Scientist: The target is a tetratricopeptide repeat protein from Acetobacteraceae: MNYQLSPYHRHFLFPTWIRRIRARKIIRLANQARDARQWSLATENFHEALKQVPHRYDLWVQYGHALKESGLIIDAELSYRIALHGNPECADTYLQLGHVLKLQNRLAEAKAAYQEASRLDPNLSKNI

The starting binder is a nanobody, numbered sequentially along its chain: EVQLVESGGGLVQAGGSLRLSCVASGIDLSENVIAWYRQPPGNERDWVATIAGDLLIYADSVKGRFTVSRDNAKNTLYLQMNSLEPEDTATYYCWDFRRGIWGQGTLVTVSS

This is the structural model for those sequences.
Amino acid sequence: MNYQLSPYHRHFLFPTWIRRIRARKIIRLANQARDARQWSLATENFHEALKQVPHRYDLWVQYGHALKESGLIIDAELSYRIALHGNPECADTYLQLGHVLKLQNRLAEAKAAYQEASRLDPNLSKNI
Amino acid sequence: EVQLVESGGGLVQAGGSLRLSCVASGIDLSENVIAWYRQPPGNERDWVATIAGDLLIYADSVKGRFTVSRDNAKNTLYLQMNSLEPEDTATYYCWDFRRGIWGQGTLVTVSS
């Protein structure tokens, strides 16, 4: 039975523990690609991993970095927003969100993100 | 080929409701990250909401008023918009995260 041939047929979804096992290998490949600065490969592998384990908010941060390095700035913004949903007190992630908003010339929103980063870590603004 | 088609926009009075649809073909919405964005007249596109697996995430400006849902049998994403304000006037887009594909958009106009 080939579920891949029809976009409207329900796919067989594996149990959570099998999805976690599958994700470990993909995450390893994503990390290797990131460490080798192969950003396109890193984004592909992070994306596939996050389809299996979408609640891994730490991976959404790493995915955001890889997306930003690949020039996919809107994708990076969304990845950081998902990460912040799960970990709303991460000053560095707000800093990164500010950066990608600034790259989009969304200066008021970038300022708000930077202000939140500074609120969470008051020394962050001094490091610019 | 992947396509996203938005519909359900229109003119509505402030305080009213609309339900937008995003029909996908070429991808399975249940296995992809899809977002709603909106572009107010003369402004940049703003993020509205995201669905990623069972995660539902909303921008602060729409929390409590907008709800995202998905009908997997129809491969369709919905945006239920309640308590609409004139500031919600925009063209609404669904967006496929991985592929960077936008729909053509559906216009929502909220009159005061």

Colleague: Both the structures and the verdicts on binding are computed rather than measured.

Scientist: Is the I57L candidate, mutated in CDR2, predicted to bind better than the starting design?

Colleague: No, it is predicted to be worse. Like isoleucine, the binder's Leu57 rests against target Ile82 and His85, but the pose shifts, and binder Glu31 gains a salt bridge to target Lys51. The two side chains are equally large, so the position of the branch may matter. The starting design remains the reference.

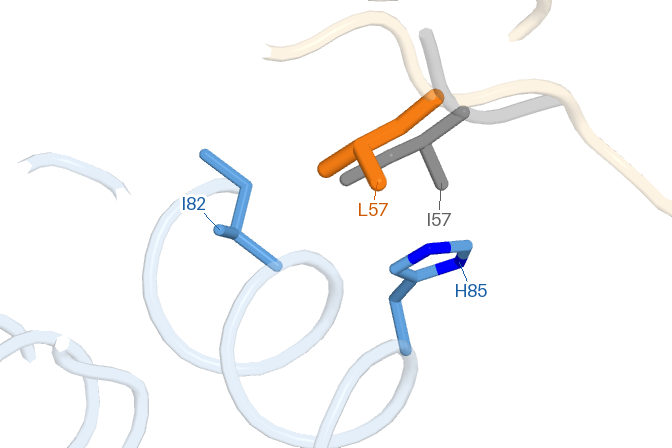
I57L beside target Ile82 and His85, with the old side chain gray, the new one orange and target residues blue. Each close-up shows one of several predicted models, with close polar atoms joined by dashes; the text counts only contacts that most of the models share.

Scientist: Does G100R, in CDR3, enhance binding?

Colleague: Yes, predicted binding improves, and this becomes the reference. The binder's glycine has no lasting contact, whereas arginine lies against target Leu72, presumably using its hydrocarbon stem. The pose moves: binder Tyr37 gains target Leu78, while binder Thr50 leaves it. Binder Phe97 also loses target Trp60, and binder Arg98 its salt bridge to target Glu44.

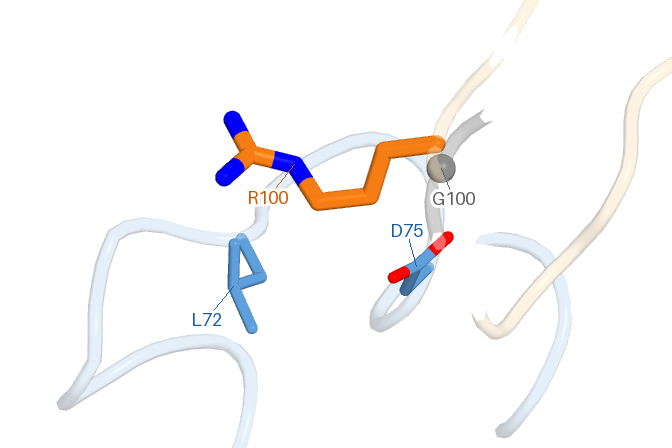
G100R with target Leu72 and Asp75.

Scientist: Is I57S expected to keep, gain or lose binding?

Colleague: It is likely to lose a great deal, and no reliable pose emerges. Small, polar serine probably cannot replace the binder isoleucine's hydrophobic contact with target Ile82 and His85.

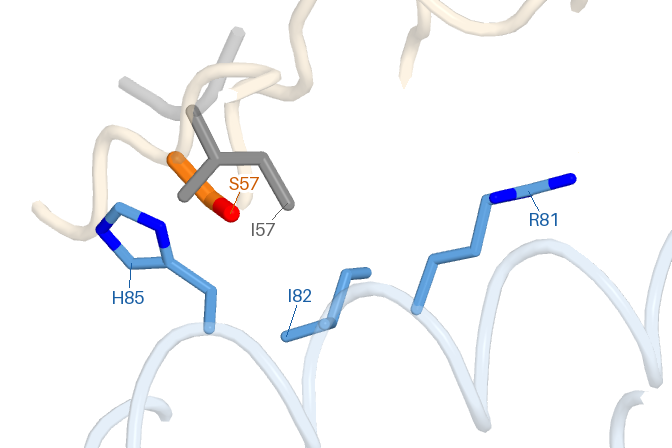
I57S with target Arg81, Ile82 and His85.

Scientist: How does binding shift, if at all, with R98K in CDR3?

Colleague: It shifts downward in the prediction. Either binder residue touches target His47 and sits near the like charge of target Lys51. Lysine adds a salt bridge to target Glu48, but the pose changes and binder Tyr37 loses its hydrogen bond to target Glu77. The new charge pair apparently doesn't repay that rearrangement.

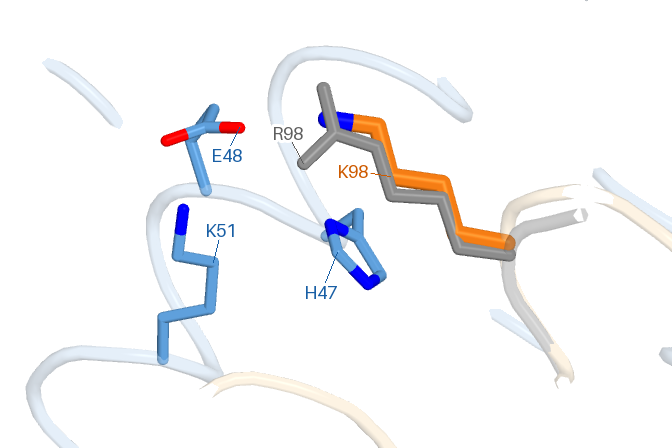
R98K with target His47, Glu48 and Lys51.

Scientist: Can I57Y out-bind the reference?

Colleague: No, it is predicted to fall far short, with no dependable pose. Given the leucine and serine results, I infer that target Ile82 and His85 suit a compact hydrophobic partner, and that tyrosine is too bulky.

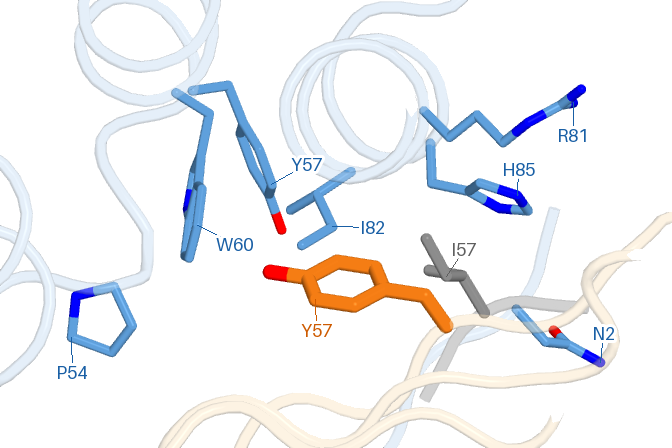
I57Y among target residues including Arg81, Ile82 and His85.

Scientist: True or false: A35P in CDR1, together with F97T in CDR3, strengthens binding.

Colleague: False; predicted binding is essentially unchanged, so the reference stays. Binder Pro35 keeps alanine's contact with target Leu78. Binder Phe97 touches target Tyr63, Leu67, Asp75 and Leu78, while threonine reaches only Asp75. In the shifted pose, binder Trp47 and Thr50 pick up target Leu78, and binder Tyr37 loses it. The two mutations may offset each other, but the aromatic ring seems replaceable.

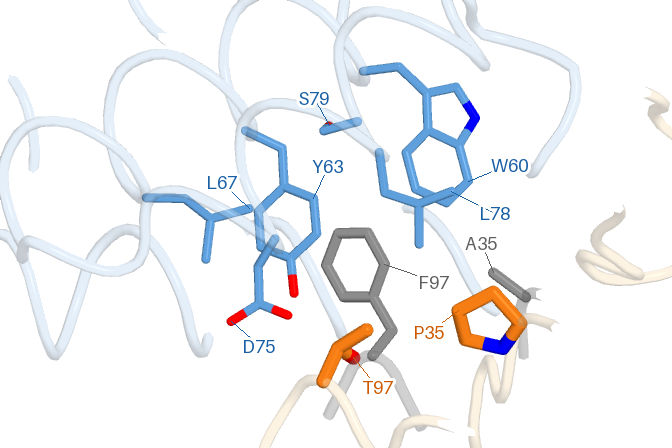
A35P and F97T with target residues including Tyr63, Leu67, Asp75 and Leu78.

Scientist: Is R100W predicted to make the better binder?

Colleague: No, it is predicted to be far worse, and cannot be placed with confidence. Binder Arg100's contact with target Leu72 might suggest that any large hydrophobic group would do, but arginine's flexibility or charge may matter, and tryptophan offers neither.

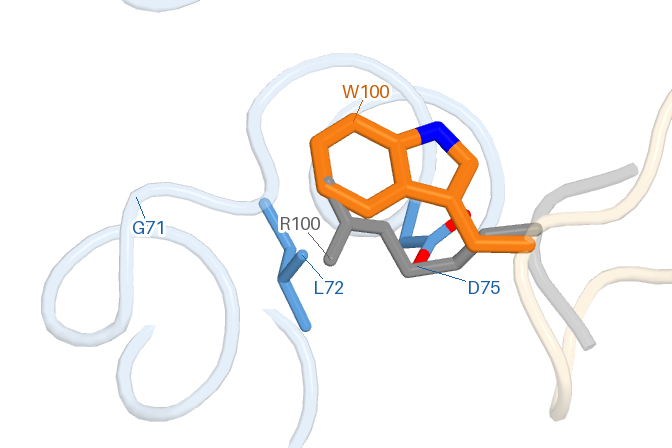
R100W with target Gly71, Leu72 and Asp75.

Scientist: Does W95E, in CDR3, enhance binding?

Colleague: No, it sharply reduces predicted binding and leaves no credible pose. Binder Trp95 lies against target Ile74 and hydrogen-bonds to target Asp75. Glutamate gives up both the ring and the hydrogen-bond donor, and would probably put a negative charge beside that aspartate.

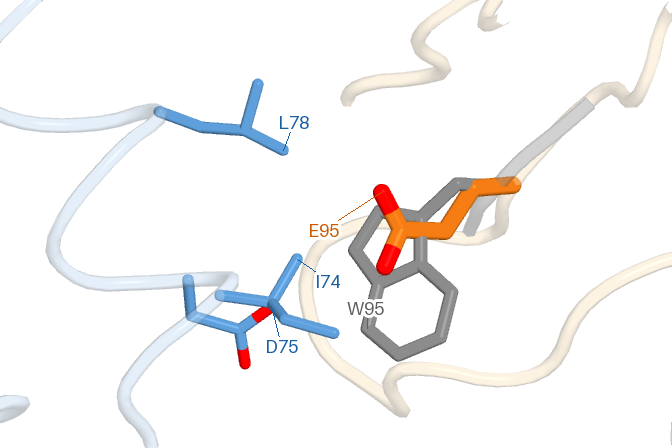
W95E laid onto the reference pose, with target Ile74, Asp75 and Leu78.

Scientist: Should A35S keep, gain or lose binding?

Colleague: It is expected to lose heavily, and the pose becomes uncertain. Binder Ala35 touches target Leu78. Serine adds only a hydroxyl, but burying one against a leucine without a hydrogen-bond partner would be costly.

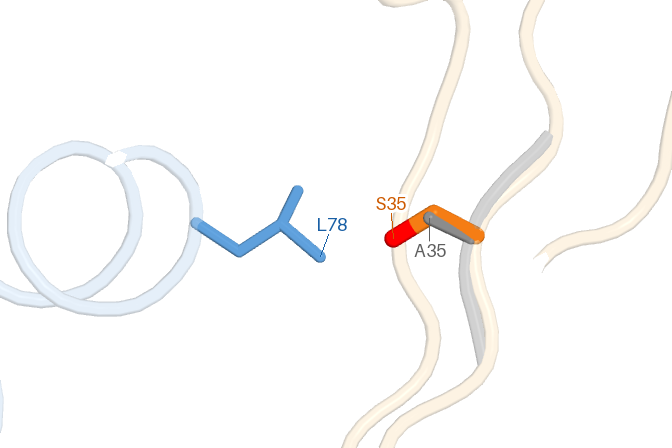
A35S laid onto the reference pose, with target Leu78.

Scientist: Which way does binding shift, if at all, with F97M?

Colleague: It shifts strongly upward in the prediction, making this the reference. Binder Met97 keeps target Tyr63 and Asp75 but drops Leu67 and Leu78, while binder Val33 gains target Trp60. A flexible side chain may let its neighbours settle better than the rigid ring does, though the contacts alone don't explain so large a gain.

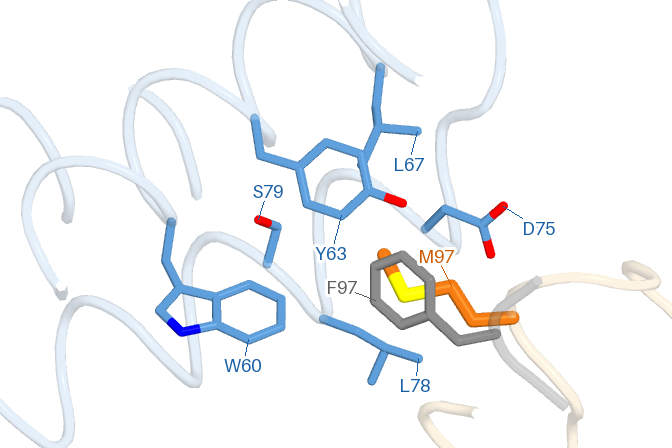
F97M with target residues including Trp60, Tyr63, Leu67, Asp75 and Leu78.

Scientist: Can V33M, in CDR1, out-bind the reference?

Colleague: No, it is predicted to fall short. The binder's valine touches target Trp60, and methionine extends to His47, Leu50 and Lys51 as well. However, binder Ala35 loses target Leu78, which binder Trp47 and Thr50 take up, and binder Tyr37 loses target Glu77, hydrogen bond included. The longer reach seems to disturb better contacts nearby.

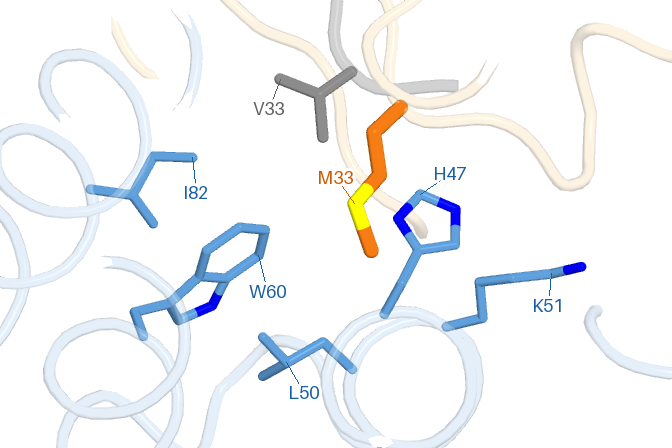
V33M with target His47, Leu50, Lys51, Trp60 and Ile82.

Scientist: True or false: I57V strengthens binding.

Colleague: False; computed binding is about the same, and isoleucine stays. Binder Val57 retains target Ile82 and His85. Valine and isoleucine are both hydrophobic and branched at the beta carbon, a combination that leucine, serine and tyrosine lack, so that may be what this site prefers.

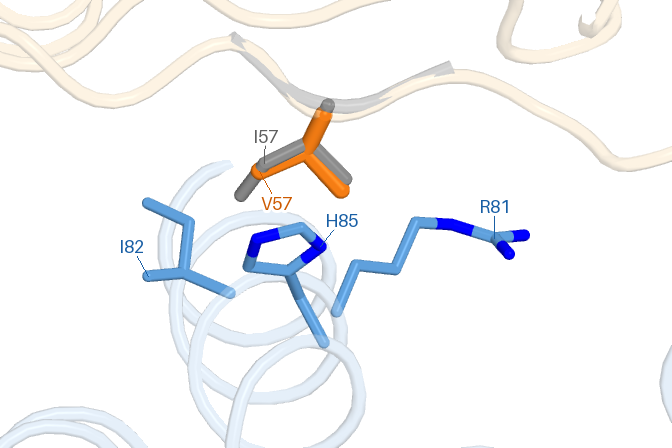
I57V with target Arg81, Ile82 and His85.

Scientist: Is the A52I candidate, mutated in CDR2, predicted to be the better binder?

Colleague: No, it is predicted to be much worse. The binder's alanine touches target Trp60, and isoleucine adds Pro54 and Ile82. But binder Val33 loses target Trp60, and binder Tyr37 loses its packing and hydrogen bond with target Glu77. Branching so near the backbone may crowd this spot.

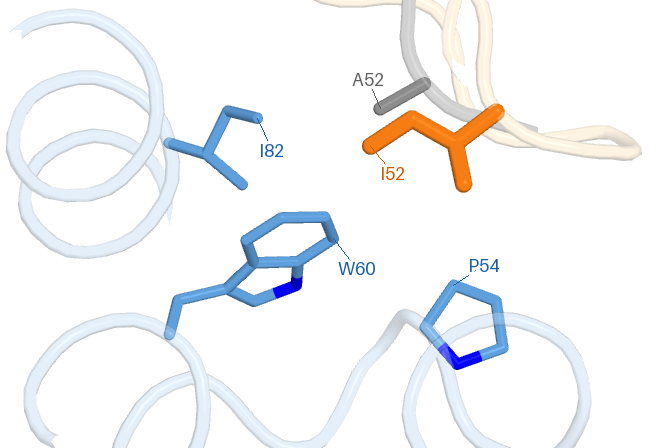
A52I with target Pro54, Trp60 and Ile82.

Scientist: Do A52Y and L55I, both in CDR2, enhance binding together?

Colleague: Yes, they enhance predicted binding, and both enter the reference. Binder Tyr52 keeps target Trp60 and adds Pro54, rings that suit a flat aromatic partner. Going from leucine to isoleucine, binder position 55 keeps target His55 and trades Pro54 and Tyr57 for Ile82 and His85. Binder Val33 also gains target Leu78. The pair may divide this surface more effectively, but neither mutation can be credited alone.

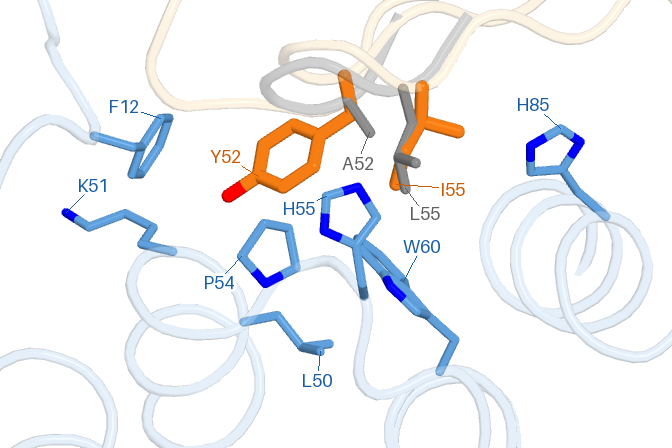
A52Y and L55I with target residues including Pro54, His55, Trp60 and His85.

Scientist: Is S30D, in CDR1, expected to keep, gain or lose binding?

Colleague: It is likely to keep it, leaving the reference as it is. Binder Ser30 only grazes target Phe12, and aspartate makes no persistent contact, so the added charge seems to have little to act on.

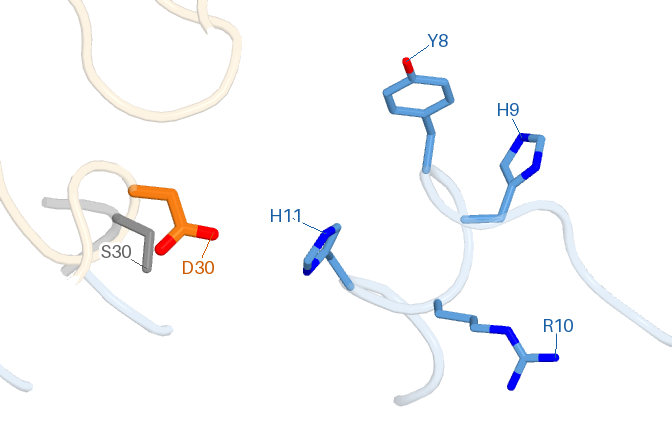
S30D with target Tyr8, His9, Arg10 and His11.

Scientist: How does binding shift, if at all, with D28V in CDR1?

Colleague: It doesn't shift appreciably in the prediction, so aspartate stays. Binder Asp28 just brushes target Tyr8, and valine finds no stable partner. This position appears peripheral.

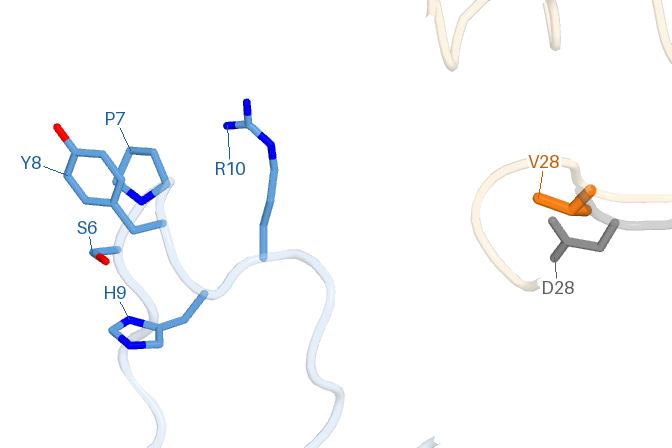
D28V with target residues Ser6 through Arg10, including Tyr8.

Scientist: Can V33L out-bind the reference?

Colleague: No, the prediction is a tie, and valine stays. Both binder residues contact target Trp60, Leu78 and Ile82, although with leucine, binder Ile55 loses target His85. This hydrophobic patch seems to accept a little extra bulk without rewarding it.

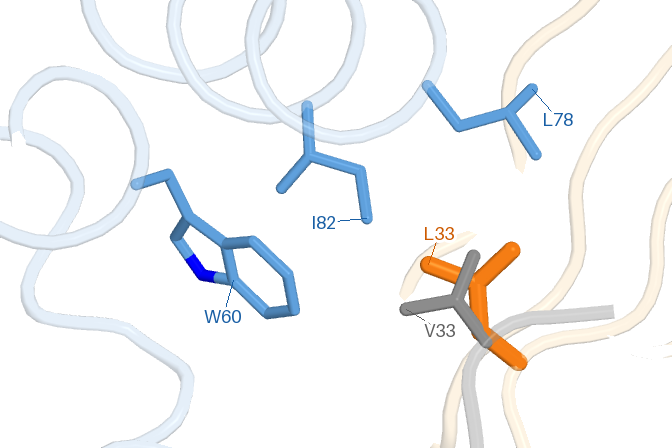
V33L with target Trp60, Leu78 and Ile82.

Scientist: True or false: D28T combined with A35V strengthens binding.

Colleague: False; predicted binding gets much weaker. Binder Thr28 loses the faint contact with target Tyr8. Binder Val35 still touches target Leu78, but binder Val33 loses that leucine, and binder Tyr37 its packing against target Ile74 and Glu77. Since position 28 tolerates valine, I suspect crowding at 35, though this candidate doesn't isolate it.

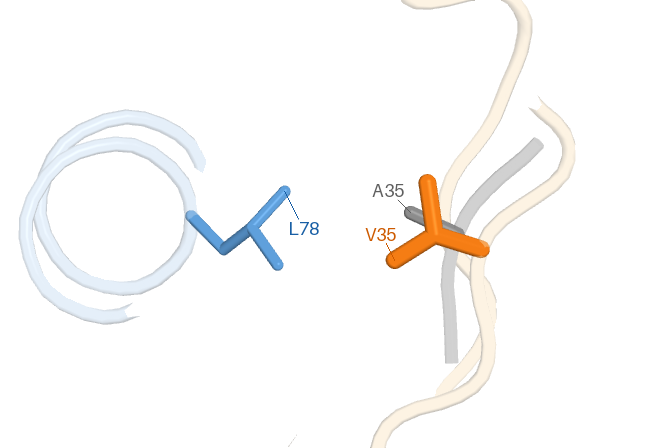
A35V with target Leu78.

Scientist: Is I55Y with M97H predicted to give the better binder?

Colleague: No, it is predicted to be far worse. Binder Tyr55 touches only target Pro54, abandoning His55, Ile82 and His85. Binder His97 hydrogen-bonds to target Asp75 but loses Tyr63. As the pose shifts, binder Asp54 loses its hydrogen bond to target His55, binder Tyr37 leaves target Ile74, and binder Tyr52 swaps target Pro54 for Ile82. The new hydrogen bond apparently cannot offset these losses, and either mutation could be responsible.

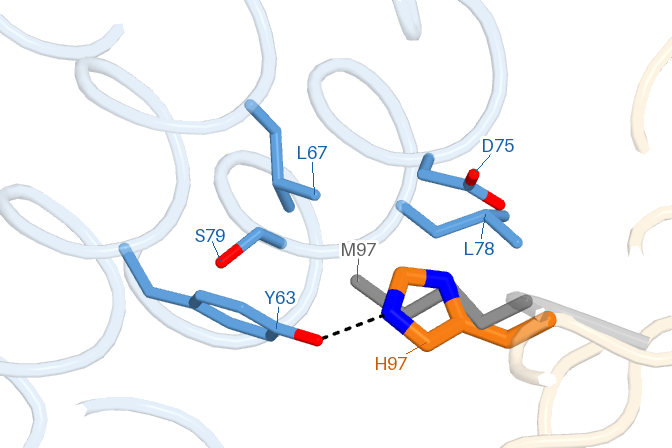
M97H with target Tyr63, Leu67, Asp75, Leu78 and Ser79.

Scientist: Which design comes out best overall?

Colleague: The one carrying G100R, F97M, A52Y and L55I, which has a confidently modelled interface and is predicted to bind far better than the start: EVQLVESGGGLVQAGGSLRLSCVASGIDLSENVIAWYRQPPGNERDWVATIYGDILIYADSVKGRFTVSRDNAKNTLYLQMNSLEPEDTATYYCWDMRRRIWGQGTLVTVSS

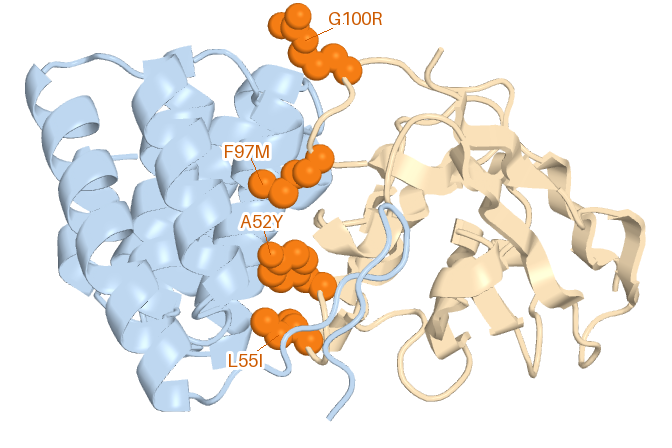
The final complex, with the target pale blue, the binder pale orange and side chains that differ from the start as orange spheres.

Scientist: What does this target want from a binder?

Colleague: The predictions favor closely fitted hydrophobic side chains against its helical surface around Trp60, Ile74, Leu78 and Ile82. On the binder, that means valine or leucine at 33, small nonpolar alanine at 35, and isoleucine or valine at 57. Binder Tyr52 and Ile55 are favored as a pair, covering target Pro54, His55, Trp60, Ile82 and His85. In CDR3, they favor flexible Met97 against target Tyr63 and Asp75, and Arg100 against target Leu72.

Several polar contacts look worth preserving: binder Trp95 to target Asp75, framework Tyr37 to target Glu77, binder Asp54 to target His55, and binder Arg98 to target Glu44 and His47. Binder positions 28 and 30 seem to offer little.

The predictions argue against serine at binder positions 35 or 57, leucine or tyrosine at 57, glutamate at 95, lysine at 98 and tryptophan at 100. They also discourage side chains such as binder Met33 or Ile52, which touch more of the target while their neighbours lose contact with it.